# A minibinder against dynein light chain roadblock

The target was the roadblock dynein light chain of Carpediemonas membranifera.

Target sequence: MRSDNSWPSFLIMSGEKQATNEVEATLSRISAQPGVLGVVILSNDGDVVRTTFEDQELSSKYATLVSQFTSMSRASVRDIDPTNDLRFVRIRSQKHEIIAIPEAGYQFIAVQAMNDQ

Starting binder: NKKKKKKLYEIKELALDLRALELKTYQSKIEETDDPEKIKELLQKMENTAADMEKSLDRFEKYVPDEPTGEIVKKNKEILKYGKEFIKKKAQ

Predicted starting complex, target first:
Amino acid sequence: MRSDNSWPSFLIMSGEKQATNEVEATLSRISAQPGVLGVVILSNDGDVVRTTFEDQELSSKYATLVSQFTSMSRASVRDIDPTNDLRFVRIRSQKHEIIAIPEAGYQFIAVQAMNDQ
Amino acid sequence: NKKKKKKLYEIKELALDLRALELKTYQSKIEETDDPEKIKELLQKMENTAADMEKSLDRFEKYVPDEPTGEIVKKNKEILKYGKEFIKKKAQ
């Protein structure tokens, strides 16, 4: 029960359940974009917060391997210029494009199928 | 380019949604405990979350300055405001 710190009834602060629903809705919109095979969200500690992959082993592989080269990429950027920082990593292979974006203390990994050569 | 901008836009919105969820979760955990040391720890984490959220909101508003973006920013600024007020009250 959390009513002791009541907010005015007309100023709605999202509850934990509503905030969870917002996360799921936005994730669904990303996952529905053409060619998106999956999304993995990592915490700052590297733990998987959310994944849209049904194959948990594949999801863990993306989380582990992408985190590794994102870390190395960030270290390289900062070693070259200590006042700089990594914005994102985009890797295009024969079959896929992987984008890893550090944003707001998370790391977002999106995997998309190739449309054009 | 339009497809790539939309994916990045949705990821930035998701980051805001996750930070809002974190604020609510920290608030709930603080309200569930009387341990002063745990409260201090949770308040620090909540403050860090608020700071990250504020930076993300500033960047998001500038990324695509249109009316749908303005509504997302307004919603999340209100959540951030409540979180900051809660932190201030509990830190006293």

All structures and outcomes here were computed, and no experiment supports these predictions of interface quality.

## The first helix and the N-terminal loop

The first variant combined L14V and Y82I. The binder's Leu14 had nestled among the target's Val23, Thr26, Leu27, Ile30, Ile41 and Phe108, while its Tyr82 lay against target Trp7. The pair scored far below the starting design. No reliable pose emerged, so the contacts offered no explanation, although shortening a leucine in such nonpolar surroundings could have left a cavity.

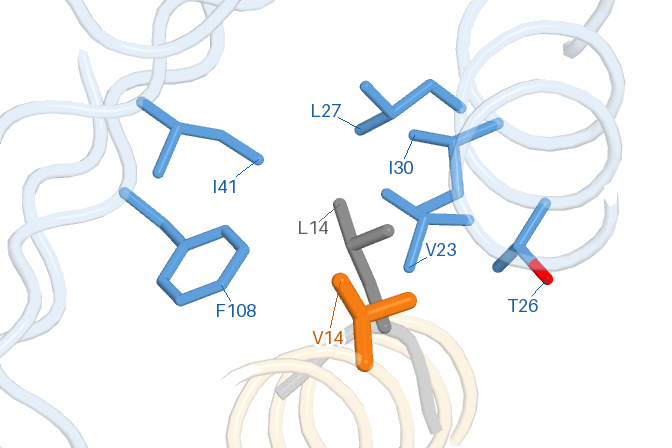
L14V is shown with target Val23, Leu27, Ile41 and Phe108, the old side chain in gray, the new in orange and the target's residues in blue. The close-ups each come from a single predicted structure, whose polar contacts are dashed; the text counts only contacts that most of the models share.

K6F replaced a lysine in the binder's N-terminal loop that only grazed target Gln33. Predicted binding was greatly improved, and this variant became the running best. The new ring settled against the target's Ile30, Gln33, Val36, Ile99 and Ala110, probably covering a greasy patch that lysine had left unused. Next door, binder Lys7 traded its hydrogen bond to target Gln112 for a backbone bond to Gln33.

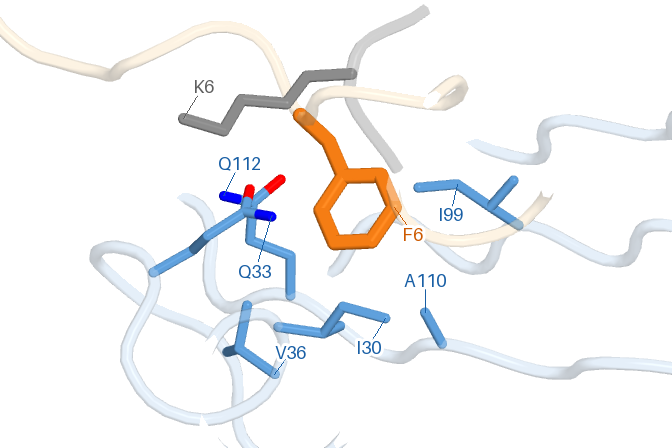
K6F is shown near target Ile30, Val36, Ile99 and Ala110, with the old binder laid onto the new pose.

## The far end of the first helix

Binder Glu31, which had no lasting contact with the target, was changed by E31M. Predicted binding was essentially unchanged, and the swap was dropped. Methionine reached target Trp7 and Ile12, and the binder's Phe86 and Lys89 also met Trp7, but contacts at this edge apparently added little.

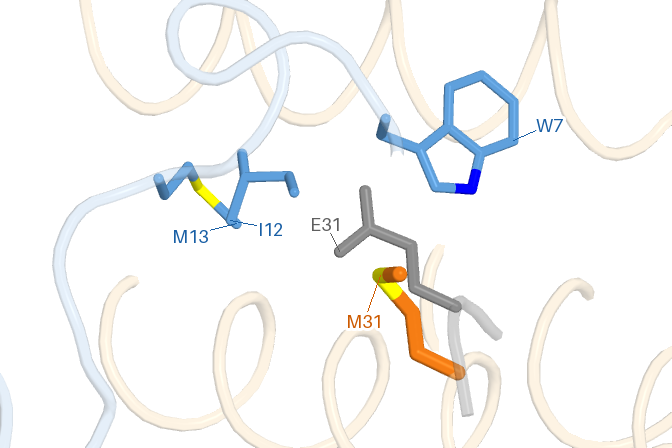
E31M is shown with target Trp7, Ile12 and Met13.

The next variant paired L21Y with Y82V. Binder Leu21 had touched the target's Glu16, Ala19, Thr20 and Val23, and binder Tyr82 its Trp7. This combination scored below the running best. Tyr21 hydrogen-bonded to the backbone of target Leu11 and Met13, but Val82 made no steady contact, and binder Leu14 and Leu18 both lost target Ile41. Looser packing at the centre may have outweighed the new bonds.

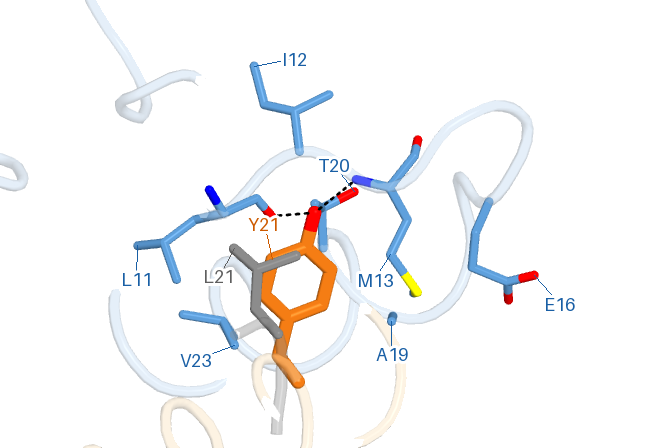
L21Y is shown with target Leu11, Met13, Ala19 and Thr20.

L21Y returned alongside E13V, which removed a binder glutamate that lay on target Thr26 and formed a salt bridge with Arg29. The variant scored about level with the running best and was not kept. Val13 retained Thr26 without the bridge, while Tyr21 rested only on target Ala19. Tyrosine was thus tolerable here, which cast suspicion on Y82V in the previous variant without isolating it.

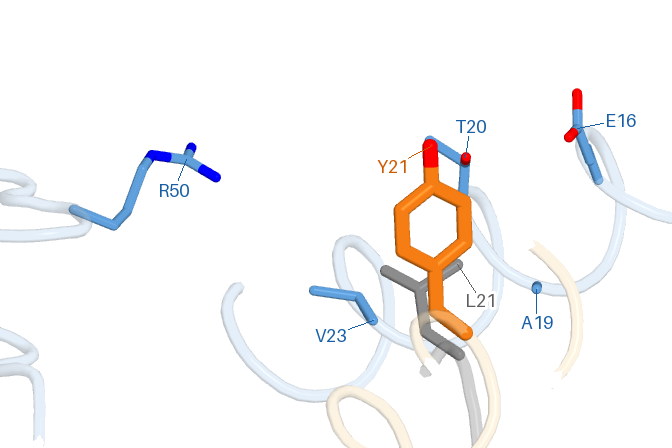
L21Y is shown with target Glu16, Ala19, Thr20 and Val23.

## The nonpolar face and the flanking loops

L14Y and L18F enlarged two binder leucines, Leu14 in its nonpolar pocket and Leu18 against the target's Val23, Ile41, Tyr106 and Phe108. Together they sharply reduced predicted binding. Tyr14 kept the leucine's partners, whereas Phe18 lost Ile41 and Phe108 and picked up target Val49. The rings may have fitted this surface poorly, though neither could be blamed alone.

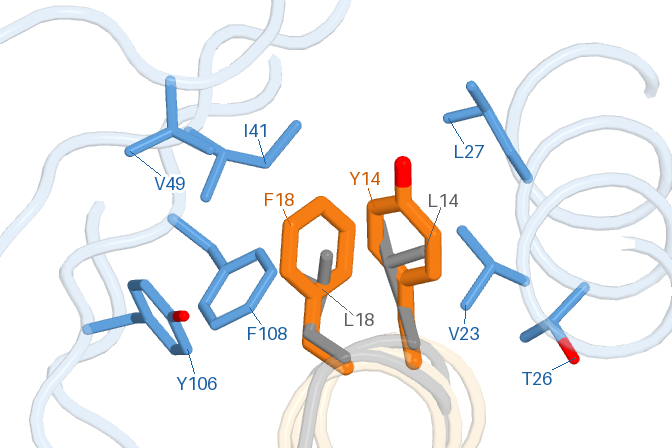
L14Y and L18F are shown with target Val23, Leu27, Ile41, Val49, Tyr106 and Phe108.

With I11H, histidine replaced a binder isoleucine that touched target Ile30, Ile101 and Phe108. The result scored far below the running best. His11 still met Ile101 and Phe108 but no longer Ile30. The likely cost lay in burying polar ring nitrogens with no hydrogen-bonding partner.

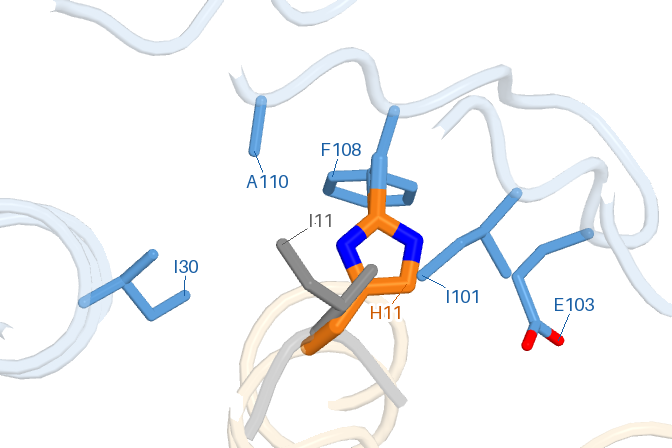
I11H is shown with target Ile30, Ile101 and Phe108.

K4Q and Y63E altered two binder loops, where Lys4 had leaned on target Pro34 and Tyr63 on target Arg87. Predicted binding was improved, and both swaps were carried forward in the new running best. Gln4 merely brushed the region around Pro34, while Glu63 formed a salt bridge with Arg87. The pose shifted, bringing binder Phe60 onto target Glu103 and breaking the bridge from binder Lys12 to that residue. The new charge pair was a plausible cause, but the swaps were never separated.

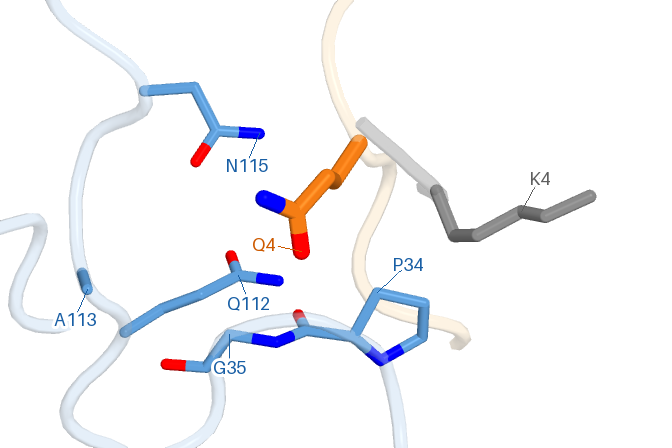
K4Q is shown with target Pro34, Gly35, Gln112, Ala113 and Asn115.

L21E came together with Y82A. Binder Leu21 now lay on target Ala19, Thr20 and Val23, and binder Tyr82 still on Trp7. This variant scored far below the running best. Glu21 exchanged its packing for a salt bridge with target Arg50, and Ala82 fell out of contact. One charge pair apparently could not replace the packing lost at both sites.

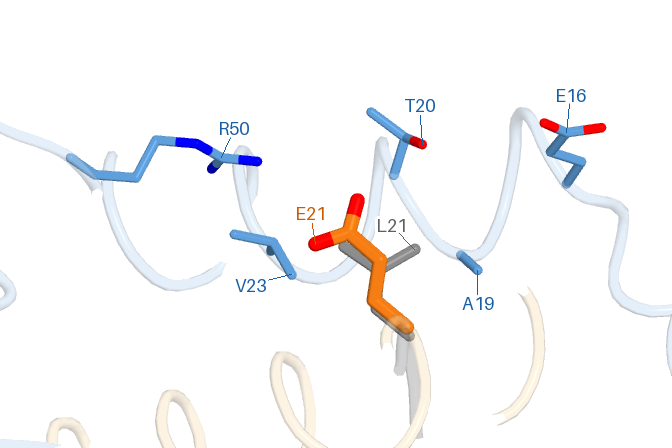
L21E is shown with target Ala19, Thr20, Val23 and Arg50.

## Polar and nonpolar sites along the first helix

The binder's Glu22 lay against target Tyr106 and hydrogen-bonded to it. Swapping it for leucine, E22L, greatly reduced predicted binding. Leu22 scarcely reached the tyrosine, and binder Arg19 and Phe60 lost their packing on target Ala104 and Glu103, respectively. The hydrogen bond had probably helped to secure this side of the interface.

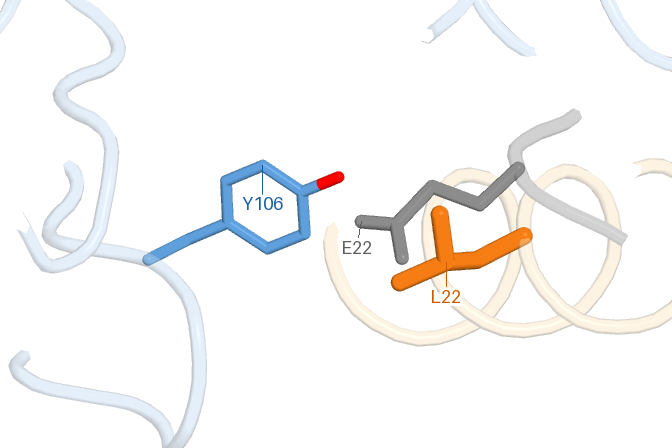
E22L is shown with target Tyr106.

E22W offered target Tyr106 a large aromatic neighbour in place of the same hydrogen-bonding glutamate. It scored below the running best, though by less than leucine had. Trp22 also made only glancing contact, and binder Phe60 again left target Glu103. Both results suggested that bulk could not replace a carboxylate accepting a bond from the tyrosine hydroxyl.

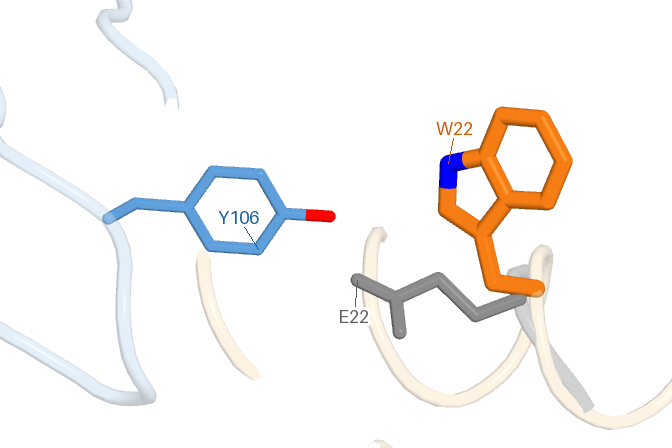
E22W is shown with target Tyr106.

I11V trimmed binder Ile11, which in the current pose rested on target Ile101 and Phe108. Predicted binding stayed much the same, so isoleucine was retained. Valine kept both partners, suggesting that the extra methyl group mattered little.

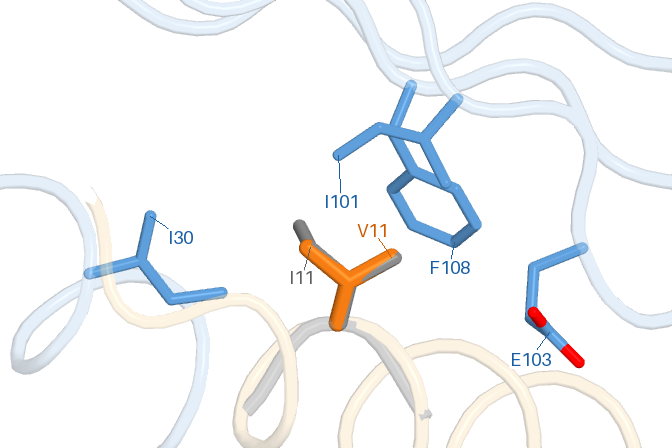
I11V is shown with target Ile30, Ile101 and Phe108.

L14K put a charge where binder Leu14 had filled the pocket lined by target Leu27, Ile30, Ile41 and Phe108. The variant scored far below the running best. Lys14 abandoned those residues, kept target Val23 and Thr26, and formed a salt bridge with the target's Glu22 as the pose shifted. Burying the charge was presumably too costly, and turning it aside sacrificed the deeper packing.

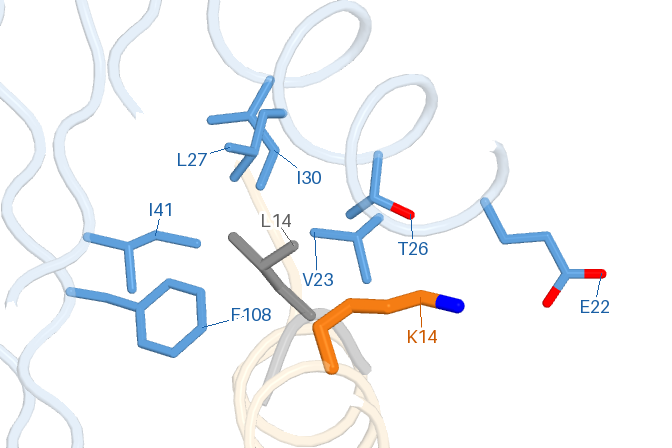
L14K is shown with target Glu22, Val23, Leu27, Ile41 and Phe108.

Binder Glu10 formed a salt bridge with target Arg29, hydrogen-bonded to Gln33 and touched Ile30. With E10Y, predicted binding was reduced. Tyrosine lay against the same residues but made neither polar bond, and the pose moved, separating binder Leu14 from target Leu27. The glutamate's bonds had likely helped to position the helix.

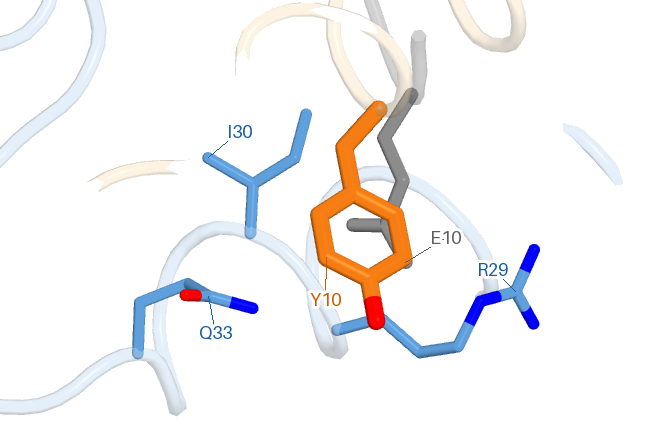
E10Y is shown with target Arg29, Ile30 and Gln33.

I11F enlarged the binder isoleucine that sat on target Ile101 and Phe108. It scored about the same as the running best and was not adopted. Phe11 kept those contacts and added target Ile30. Since valine and phenylalanine were both tolerated while histidine was not, nonpolar character seemed to matter more here than size.

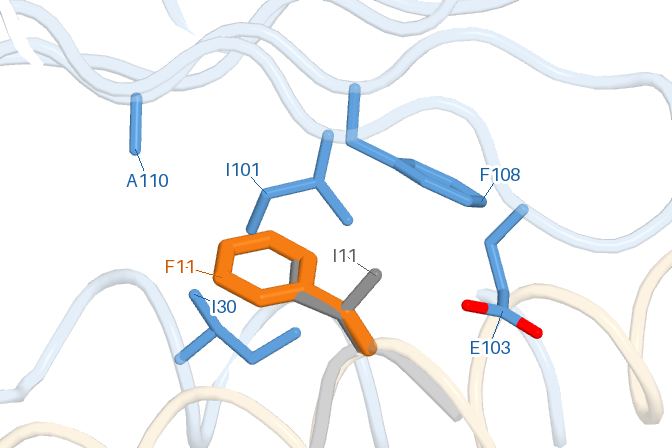
I11F is shown with target Ile30, Ile101 and Phe108.

## The second helix and its neighbours

D17E was combined with F60L. Binder Asp17 had hydrogen-bonded to target Thr26 and touched Val23 and the like-charged target Glu22, while Phe60, on the binder's second helix, lay on target Glu103. The pair scored below the running best. Glu17 kept both the hydrogen bond and the nearby like charge but lost Val23, and Leu60 had no stable contact. Either loss could have contributed.

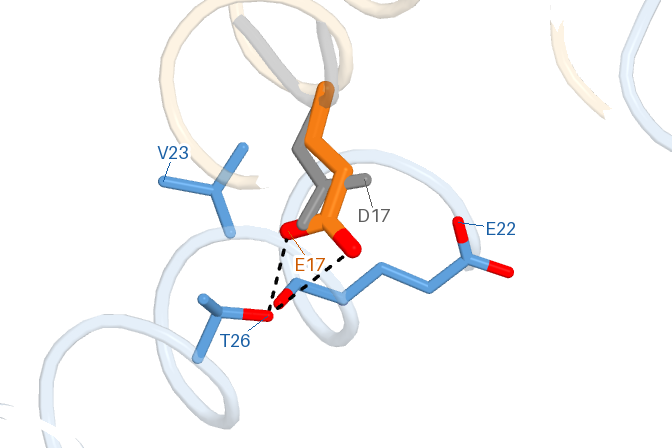
D17E is shown with target Glu22, Val23 and Thr26.

Another variant joined A15P and K89E. Binder Ala15 had sat against target Glu103 and Phe108, whereas binder Lys89 made no regular contact. Predicted binding was heavily reduced. Pro15 kept the alanine's partners and Glu89 remained clear of the target, but the pose shifted and binder Glu10 lost its bridge to target Arg29. Proline, lacking a backbone amide hydrogen, may have distorted the first helix, although K89E could not be excluded.

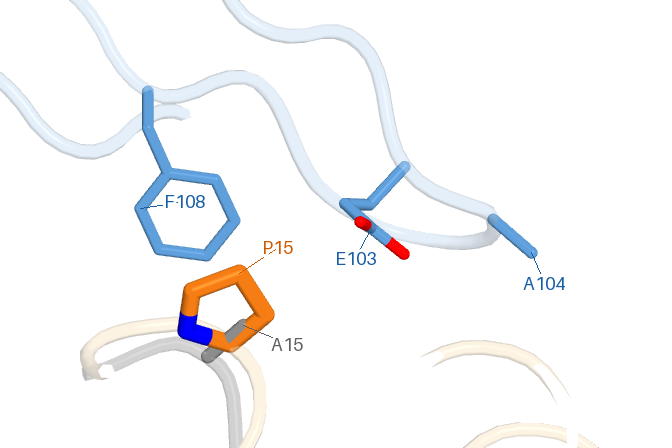
A15P is shown with target Glu103, Ala104 and Phe108.

F60K placed a positive charge where the binder's phenylalanine had rested on target Glu103. It scored below the running best. Despite the opposite charges, Lys60 formed no lasting contact, and binder Lys12 and Ser56 engaged Glu103 instead. As with leucine, the replacement seemed unable to reproduce the packing of the broad ring.

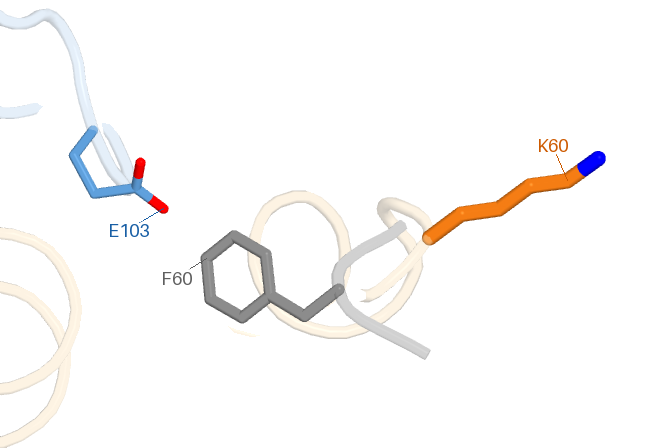
F60K is shown with target Glu103.

## The interface as a whole

The best design overall carried K4Q, K6F and Y63E. It scored far above the starting design, with a confidently predicted interface.

Final binder: NKKQKFKLYEIKELALDLRALELKTYQSKIEETDDPEKIKELLQKMENTAADMEKSLDRFEKEVPDEPTGEIVKKNKEILKYGKEFIKKKAQ

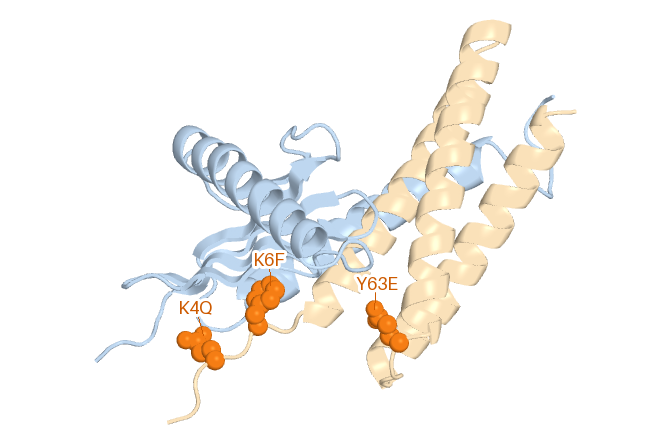
The whole final complex is shown with the target in pale blue, the binder in pale orange and the side chains that differ from the start as orange spheres.

The predictions favored a binder with a nonpolar stripe along its first helix, extended by Phe6 onto the target's Ile30, Val36, Ile99 and Ala110. Binder position 11 accepted nonpolar side chains of several sizes. Leucine remained the preferred choice at binder positions 14 and 18, over target Val23, Ile41 and Phe108, although only L14K was tested alone.

Around that stripe, the predictions favored binder Glu10 facing target Arg29 and Gln33, binder Glu22 facing target Tyr106, and binder Phe60 on target Glu103. On weaker evidence from paired swaps, they also favored binder Glu63 beside target Arg87, an uncharged residue at binder position 21 and binder Tyr82 against target Trp7.

They disfavored polar or charged groups at binder positions 11 and 14, greasy or aromatic replacements for Glu10 and Glu22, and probably proline within the first helix. A new salt bridge did not rescue predicted binding when it came at the expense of nonpolar packing.